Mutating a helical minibinder against an actinomycete cytoplasmic protein

A surface that mixes charged, polar and hydrophobic groups poses a problem of balance: a binder must cover the oily parts while compensating the polar ones for the water they lose. The site examined here, on a cytoplasmic protein from Actinomycetes (possibly one domain of it), was such a surface. All structures were computed, and every binding outcome was a prediction drawn from a modeled interface, with nothing measured.

Target sequence: MQTFLPYPSFAESAAVLDRSRLGKQRVEALQVLRAVTIPTYGWRHHPAAKMWRGYVPGLTKYALEMTDAWIARGHSDTVRPQVLLFAPEVNDLRQDELDLPPWIGDEAFHLSHRSNLVRKDPEFYRDVFPGVPDDLPYVWPGETLR

Starting binder, 65 residues: QPMSEEQLEEFFQDLRVFLESERELFAEVIRQAIREGKSAGELRREMAEDRELFLEDLRIFLADQ

Computed backbone of the complex, before any changes:
Amino acid sequence: MQTFLPYPSFAESAAVLDRSRLGKQRVEALQVLRAVTIPTYGWRHHPAAKMWRGYVPGLTKYALEMTDAWIARGHSDTVRPQVLLFAPEVNDLRQDELDLPPWIGDEAFHLSHRSNLVRKDPEFYRDVFPGVPDDLPYVWPGETLR
Amino acid sequence: QPMSEEQLEEFFQDLRVFLESERELFAEVIRQAIREGKSAGELRREMAEDRELFLEDLRIFLADQ
């Protein structure tokens, strides 16, 4: 479970994802929203849920940007209405109007996501992220200790 | 309408990415349960709810193809 963020901008991050990962990222963002909000959800202790805890509007905006990018590429989407239920007000807000987690904009965090994407599909991502190593571990805010 | 070979290949690529991601999630639930000392019964109950949501997410994924 991951919220891919090669960049601090949600829209820019969505724009660079390959088709398969963008398609899954829509559904996965909904799963993270459940993990943050549903006390009995089995994935509530996952690092991806922990790093968004207290930031449901921001995560909702992230999920909307993933669904909007999928739709803009000409695909069907049934996820967007379900995402909106978590924070309907976000639909009319820009990312810069939201209270975001402090790890948004941390270069080590975003670099670790670019590195992971290069590792998953080097033929696609090496040209998108030139010079990025393919072997960096994910940075998980709040779980990563030395 | 029948799918072309190219459309079938894209579908199975997308499905593989979906299933690999979901497998990793279930594996993390199991690792967390071991760290917490949960019983097999507790784990099965928690995973049963997650499986129902997984099946719904799979239906959403397939419907959006």
């Amino acid at each position: 479970m991951q919220t891919f963020l090669p960049y601090p901008s949600f829209a820019e991050s969505a724009a660079v994802l390959d088709r398969s990962r963008l398609g899954k990222q829509r559904v996965e963002a909904l799963q993270v929203l459940r993990a943050v909000t549903i006390p009995t959800y089995g994935w509530r202790h996952h690092p991806a849920a922990k790093m968004w805890r207290g930031y449901v509007p921001g995560l909702t905006k992230y999920a909307l940007e993933m669904t909007d990018a999928w739709i803009a590429r000409g695909h069907s989407d049934t996820v967007r209405p379900q995402v909106l239920l978590f924070a309907p007000e976000v639909n009319d807000l820009r990312q810069d109007e939201l209270d975001l987690p402090p790890w948004i904009g941390d270069e080590a965090f975003h670099l670790s996501h670019r590195s992971n994407l290069v590792r998953k599909d080097p033929e696609f991502y090496r040209d998108v992220f030139p010079g990025v190593p393919d072997d960096l571990p994910y940075v998980w805010p709040g779980e990563t200790l030395r | 309408q029948p799918m072309s070979e190219e459309q079938l290949e894209e579908f199975f690529q997308d499905l593989r990415v979906f299933l690999e991601s979901e497998r990793e999630l279930f594996a993390e639930v199991i690792r967390q349960a071991i760290r917490e000392g949960k019983s097999a019964g507790e784990l099965r109950r928690e995973m049963a709810e997650d499986r129902e949501l997984f099946l719904e997410d799979l239906r959403i994924f397939l419907a959006d193809q």

Each candidate carried mutations in the binder and was compared with the baseline, the best design up to that point.

The first candidate carried Leu25→Trp in helix 1, where leucine rested against target Met1 and Trp43. The model suggested that affinity stayed about where it was, and the baseline was kept. Tryptophan also reached target Glu28, Gln31, Val32 and His46, hydrogen bonding to Glu28, but the wider contact brought no evident benefit.

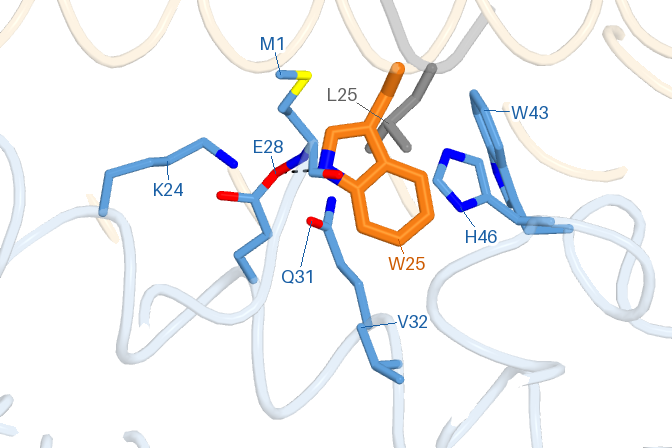
Leu25→Trp near target Met1, Glu28 and Trp43, with the old side chain gray, the new one orange and target residues blue. Here and below, any dashes link polar atoms that lie close in one sampled model; only those that persist from model to model count as bonds in the text.

Val29→Leu + Asp50→Phe + Asp64→Leu involved both helices. Binder Val29 and Asp50 touched target Trp43, and Asp50 hydrogen bonded to the target Gly42 backbone; Asp64 formed a salt bridge with target Arg26 and hydrogen bonds with Thr78. The combination was predicted to weaken binding. No reliable pose emerged, possibly because hydrocarbon side chains could not replace those polar bonds.

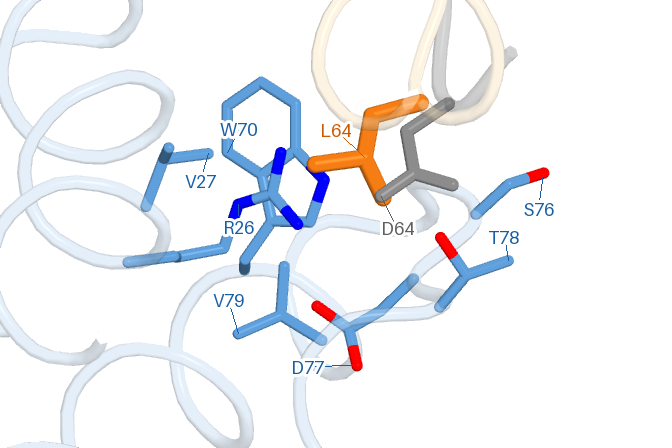
Asp64→Leu, overlaid on the earlier pose, near target Arg26 and Thr78.

In Glu22→Gln + Lys38→Asp + Asp57→Leu, the original glutamate engaged target Lys24 and Gln31, the loop lysine lay near target Arg44, and the helix 2 aspartate met target Val27, Gln31 and Arg34. Predicted binding went down. The binder's placement was uncertain, but losing salt bridges to Lys24 and Arg34 may have outweighed any relief of repulsion near Arg44.

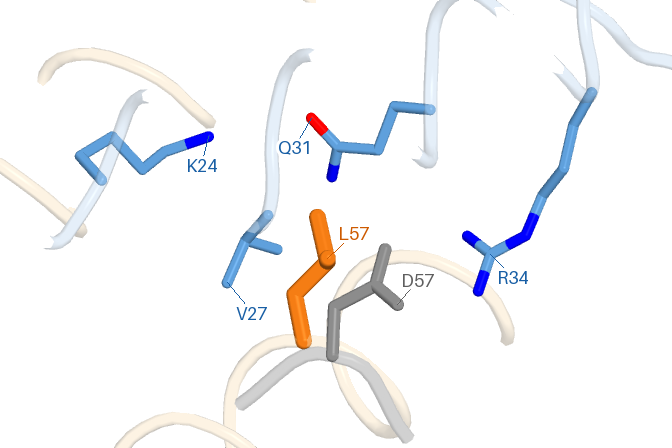
Asp57→Leu, overlaid on the earlier pose, near target Val27, Gln31 and Arg34.

Ile60→His altered a helix 2 residue that grazed target Thr78, Val79 and Gln82. It left modeled binding essentially as it was and was not retained. Histidine hydrogen bonded to Thr78 and Gln82, a gain perhaps offset by packing lost elsewhere against target His46 and Gln31.

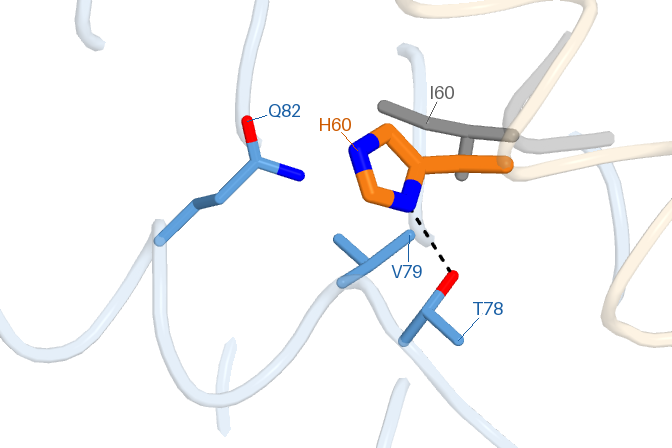
Ile60→His beside target Thr78, Val79 and Gln82.

Val29→Met + Asp64→Asn + Gln65→Trp replaced the valine against target Trp43, the aspartate paired with target Arg26, and a terminal glutamine that brushed target Arg19 and Trp70. With these mutations, the binder was expected to grip less well. It could not be placed confidently; lost charge or added bulk could have been responsible.

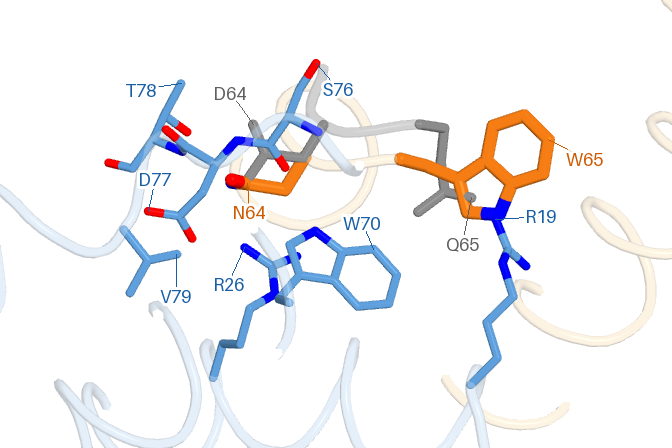
Asp64→Asn + Gln65→Trp, overlaid on the earlier pose, near target Arg19, Arg26 and Trp70.

Ser21→Asp changed a helix 1 serine lying against target Lys24. The model suggested far higher affinity, and this candidate became the baseline. Aspartate formed a salt bridge with Lys24 and a hydrogen bond to the target Met1 backbone, while binder Val17 gained contact with Lys24 and binder Phe18 with target Val27. These gains apparently outweighed the nearby negative charge of target Glu28 and the loss of binder Glu22's bridge to Lys24.

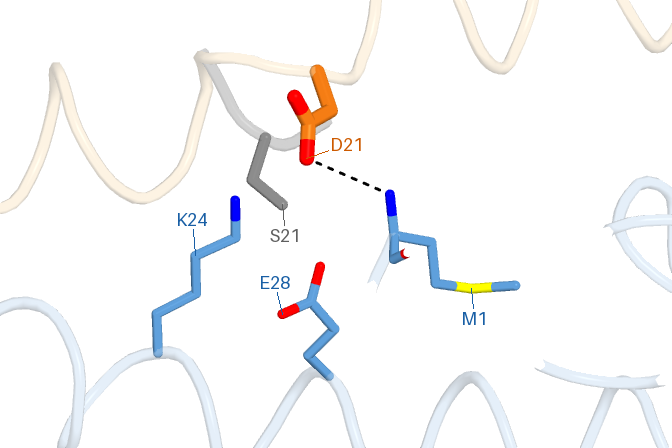
Ser21→Asp among target Met1, Lys24 and Glu28.

On this background, Asp64→Asn altered the helix 2 acid bonded to target Arg26 and Thr78. It was predicted to weaken binding greatly, and gave no dependable pose. Because asparagine is similar in size but neutral, the result pointed to a need for the carboxylate, despite neighboring target Asp77.

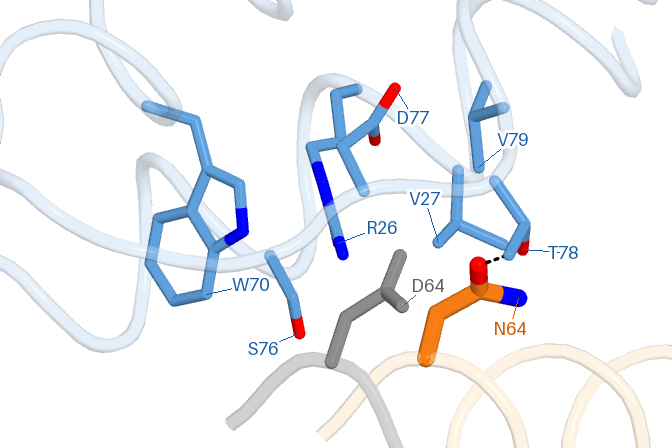
Asp64→Asn near target Arg26, Asp77 and Thr78.

Glu20→Gln + Asp57→Lys + Ile60→Glu replaced a glutamate bridging target Arg21, Lys24 and Lys120, the aspartate paired with target Arg34, and the isoleucine skimming target Gln82. Computed binding fell sharply. The geometry was unresolved, although neutralizing one acid and reversing the charge of another plausibly suited these basic partners poorly.

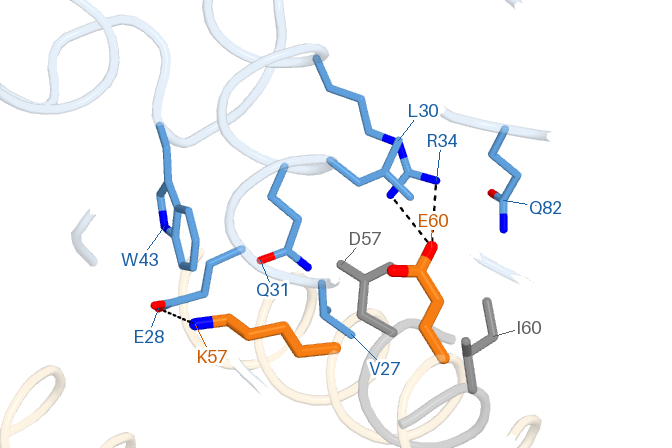
Asp57→Lys + Ile60→Glu near target Gln31, Arg34 and Gln82.

Phe18→Gln exchanged the helix 1 ring that lay against target Val27. With glutamine, the binder was expected to hold far less well. No convincing pose was found; a smaller, polar side chain probably covered this hydrophobic spot poorly.

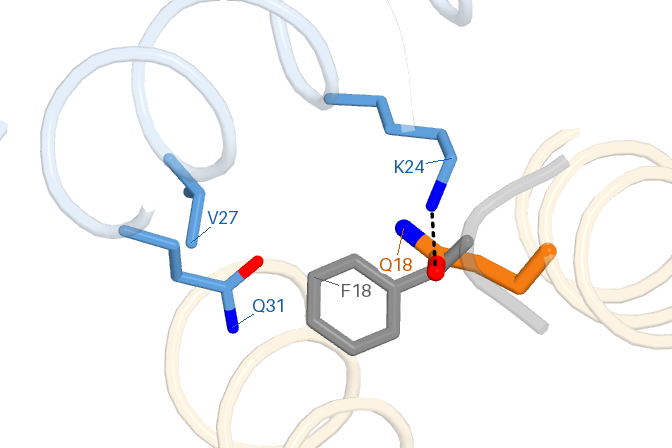
Phe18→Gln beside target Lys24, Val27 and Gln31.

In Leu25→Asp + Asp50→Gln + Ile60→Glu, the old residues respectively touched target Met1 and Trp43, bonded to the target Gly42 backbone, and grazed the target around Gln82. The set greatly weakened modeled binding. The pose shifted, the new residues hydrogen bonded to target Met1, Trp43 and Gln82, and salt bridges appeared, including binder Glu60 with target Arg34. However, binder Asp25 sat near target Glu28, and binder Val17 lost contact with target Arg21 and Lys24. Repulsion and lost packing likely cost more than the new bonds returned.

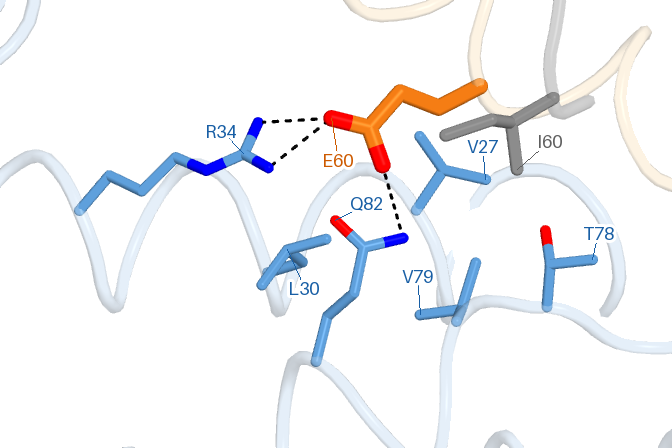
Ile60→Glu near target Val27, Arg34 and Gln82.

Asp14→His replaced a helix 1 acid that paired with target Arg19 and hydrogen bonded to Ser20. The model suggested far lower affinity and offered no trustworthy pose. Histidine, lacking a negative charge, presumably could not sustain the salt bridge.

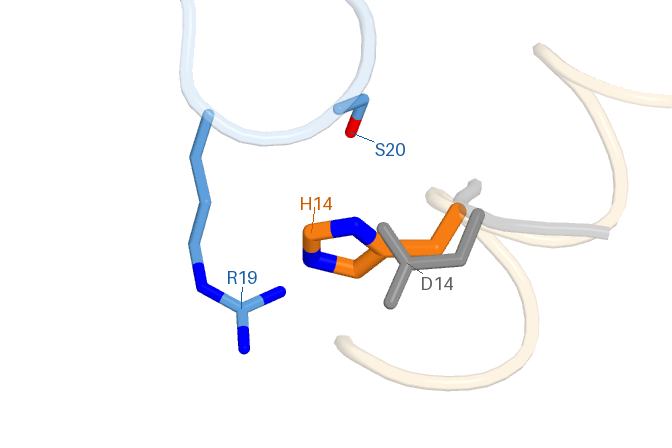
Asp14→His beside target Arg19 and Ser20.

Glu36→Lys changed a helix 1 residue with a salt bridge to target Arg44 and a hydrogen bond to His45. It was predicted to weaken binding greatly. The hydrogen bond survived, but lysine now faced the positive arginine, a likely penalty. Elsewhere, binder Glu20 lost its bridge to target Lys24 and binder Phe54 left target Trp43.

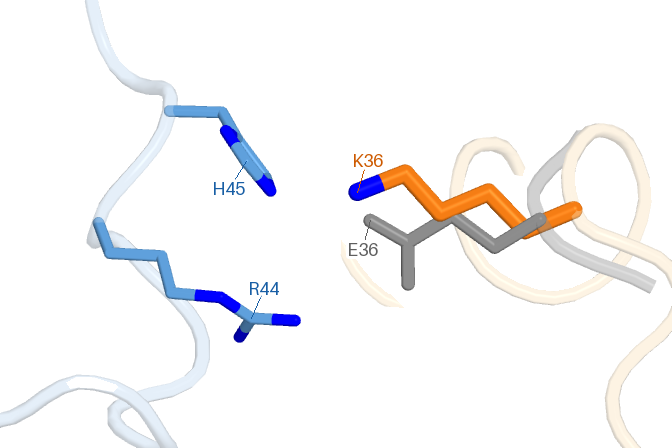
Glu36→Lys beside target Arg44 and His45.

Glu20→Arg + Asp64→Ala + Gln65→Lys altered the acid facing target Arg21, Lys24 and Lys120, the acid facing target Arg26, and the glutamine against target Trp70. Predicted binding dropped steeply. Contacts could not be assigned, but trading negative for positive charge probably conflicted with this basic surface.

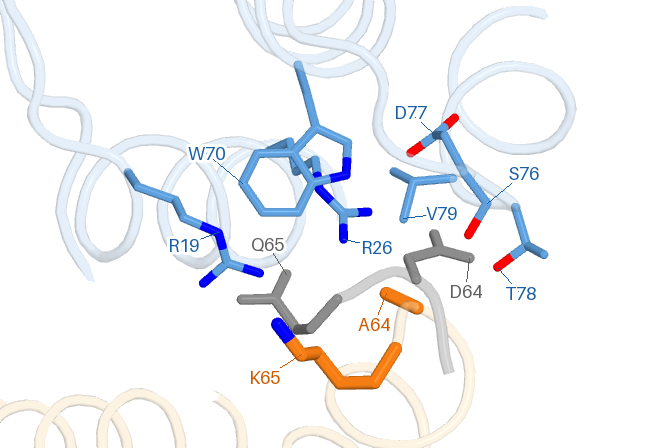
Asp64→Ala + Gln65→Lys near target Arg19, Arg26 and Trp70.

Gln13→Ser + Asp50→Gln + Asp64→Leu changed a glutamine in marginal contact with target Ser20 and the aspartates bonded to target Gly42 and Arg26. With these mutations, the expected grip was much poorer, and the pose was uncertain. Losing the position 64 carboxylate was a plausible contributor, given the result for Asp64→Asn alone.

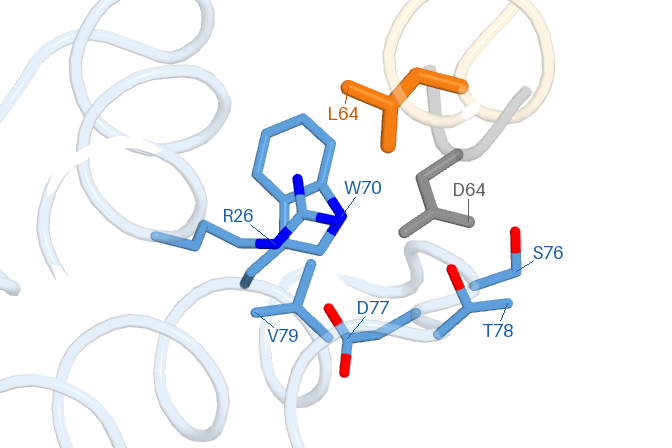
Asp64→Leu near target Arg26, Asp77 and Thr78.

Glu20→Phe replaced only the helix 1 acid shared by target Arg21, Lys24 and Lys120. It greatly weakened computed binding. No pose was secure, likely because an aromatic ring could not stand in for the salt bridges to this positive cluster.

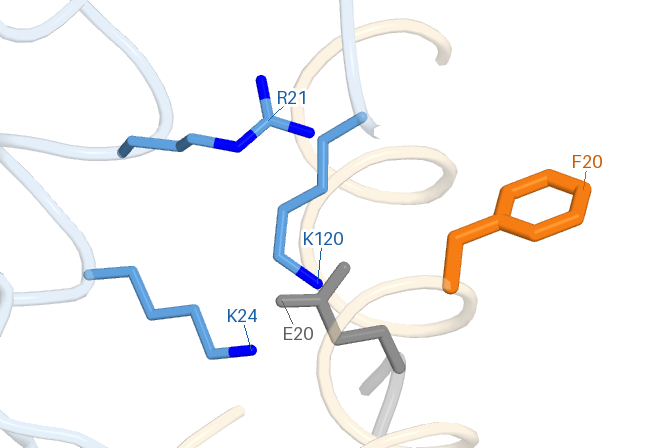
Glu20→Phe among target Arg21, Lys24 and Lys120.

In Phe18→Tyr + Leu53→Tyr + Asp64→Glu, phenylalanine had touched target Val27, leucine target Arg34 and Tyr41, and aspartate target Arg26 and Thr78. The model suggested lower affinity. Binder Glu64 preserved the aspartate's bonds, Tyr53 additionally reached target Ile38, and Tyr18 traded Val27 for target Lys24 and Gln31. Binder Glu20 and Asp21 both lost their bridges to Lys24, which may have explained the decline, although no single mutation could be blamed.

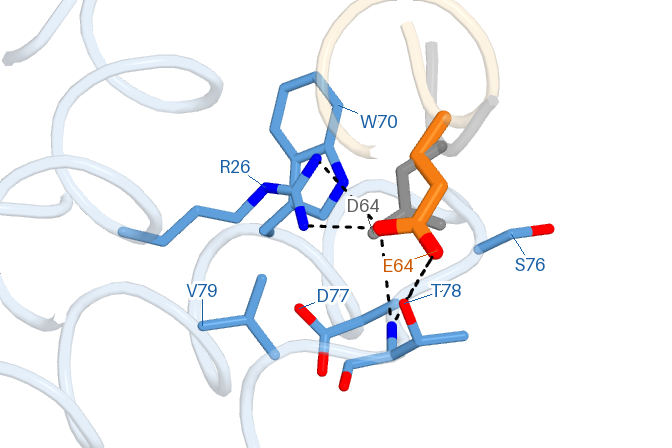
Asp64→Glu near target Arg26, Asp77 and Thr78.

Gln13→Glu + Val29→Leu + Asp50→Leu altered the glutamine grazing target Ser20 and the two residues contacting target Gly42. The combination was predicted to weaken binding greatly. Without a reliable structure, crowding at Gly42 or loss of the hydrogen bond to its backbone remained conjecture.

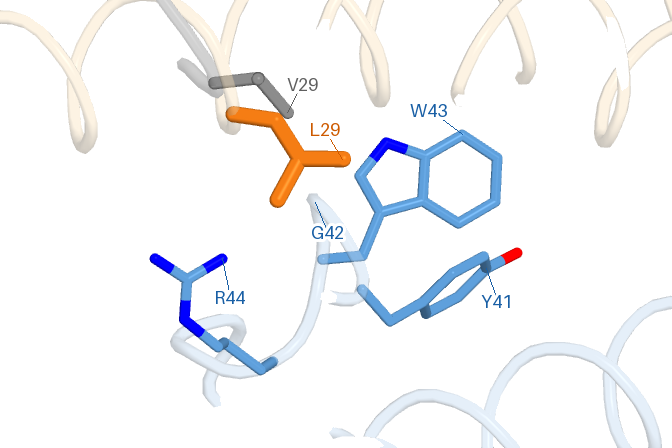
Val29→Leu, overlaid on the earlier pose, near target Gly42 and Trp43.

Phe12→Arg + Glu22→Ser + Glu52→Asp changed two helix 1 residues and one in helix 2, none in persistent contact with the target in the baseline. Predicted binding went up, and all three mutations were kept. The new residues made no steady contacts either, and binder Glu10 lost its interaction with target Arg19, so the contacts did not explain the gain.

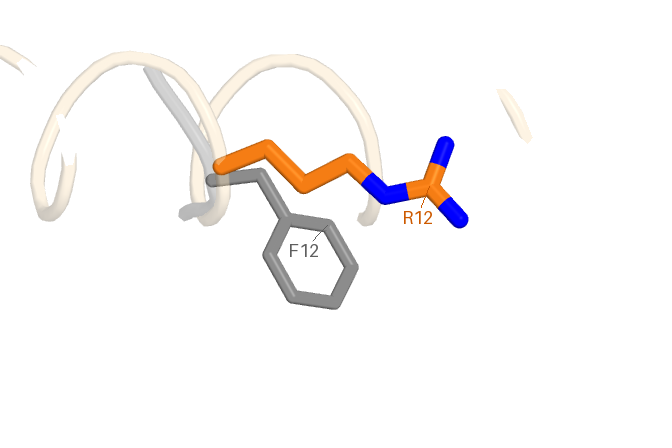
Phe12→Arg, with no target residue close enough to be drawn.

The best design therefore carried Phe12→Arg + Ser21→Asp + Glu22→Ser + Glu52→Asp. It had a confidently modeled interface and was predicted to bind far better than the starting binder.

Final sequence: QPMSEEQLEEFRQDLRVFLEDSRELFAEVIRQAIREGKSAGELRREMAEDRDLFLEDLRIFLADQ

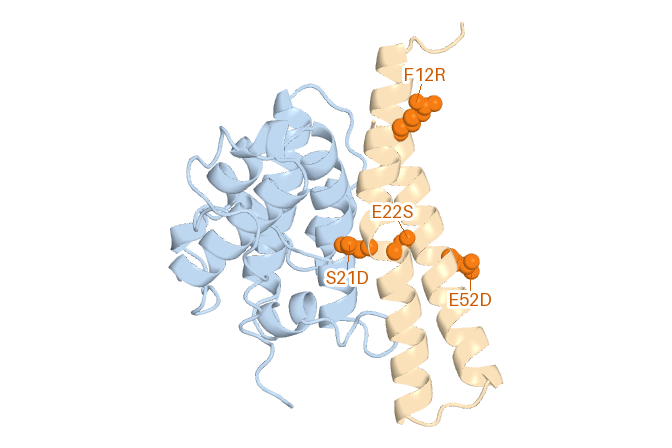
The final complex, with the target pale blue, the binder pale orange and side chains differing from the start as orange spheres.

Overall, the predictions favored binder acids facing the target's basic residues: Asp14 at Arg19, Glu20 at Arg21, Lys24 and Lys120, and Asp64 at Arg26. Single mutations also favored aspartate over serine at binder position 21 and glutamate over lysine at 36, although neither salt bridge persisted in the final model, where Asp21 kept its bond to the target Met1 backbone. Binder Asp50 and Asp57 bonded to target Gly42 and Arg34, respectively, but were varied only in combinations.

Between these charges, the predictions favored hydrophobic cover, most clearly binder Phe18 on target Val27. Binder Leu25, Phe26 and Phe54 lay against target Trp43, and tryptophan was tolerated at position 25. The changes to avoid, by these predictions, were neutralizing or reversing the anchoring acids, making the hydrophobic contacts polar, and adding new contacts at the expense of existing ones.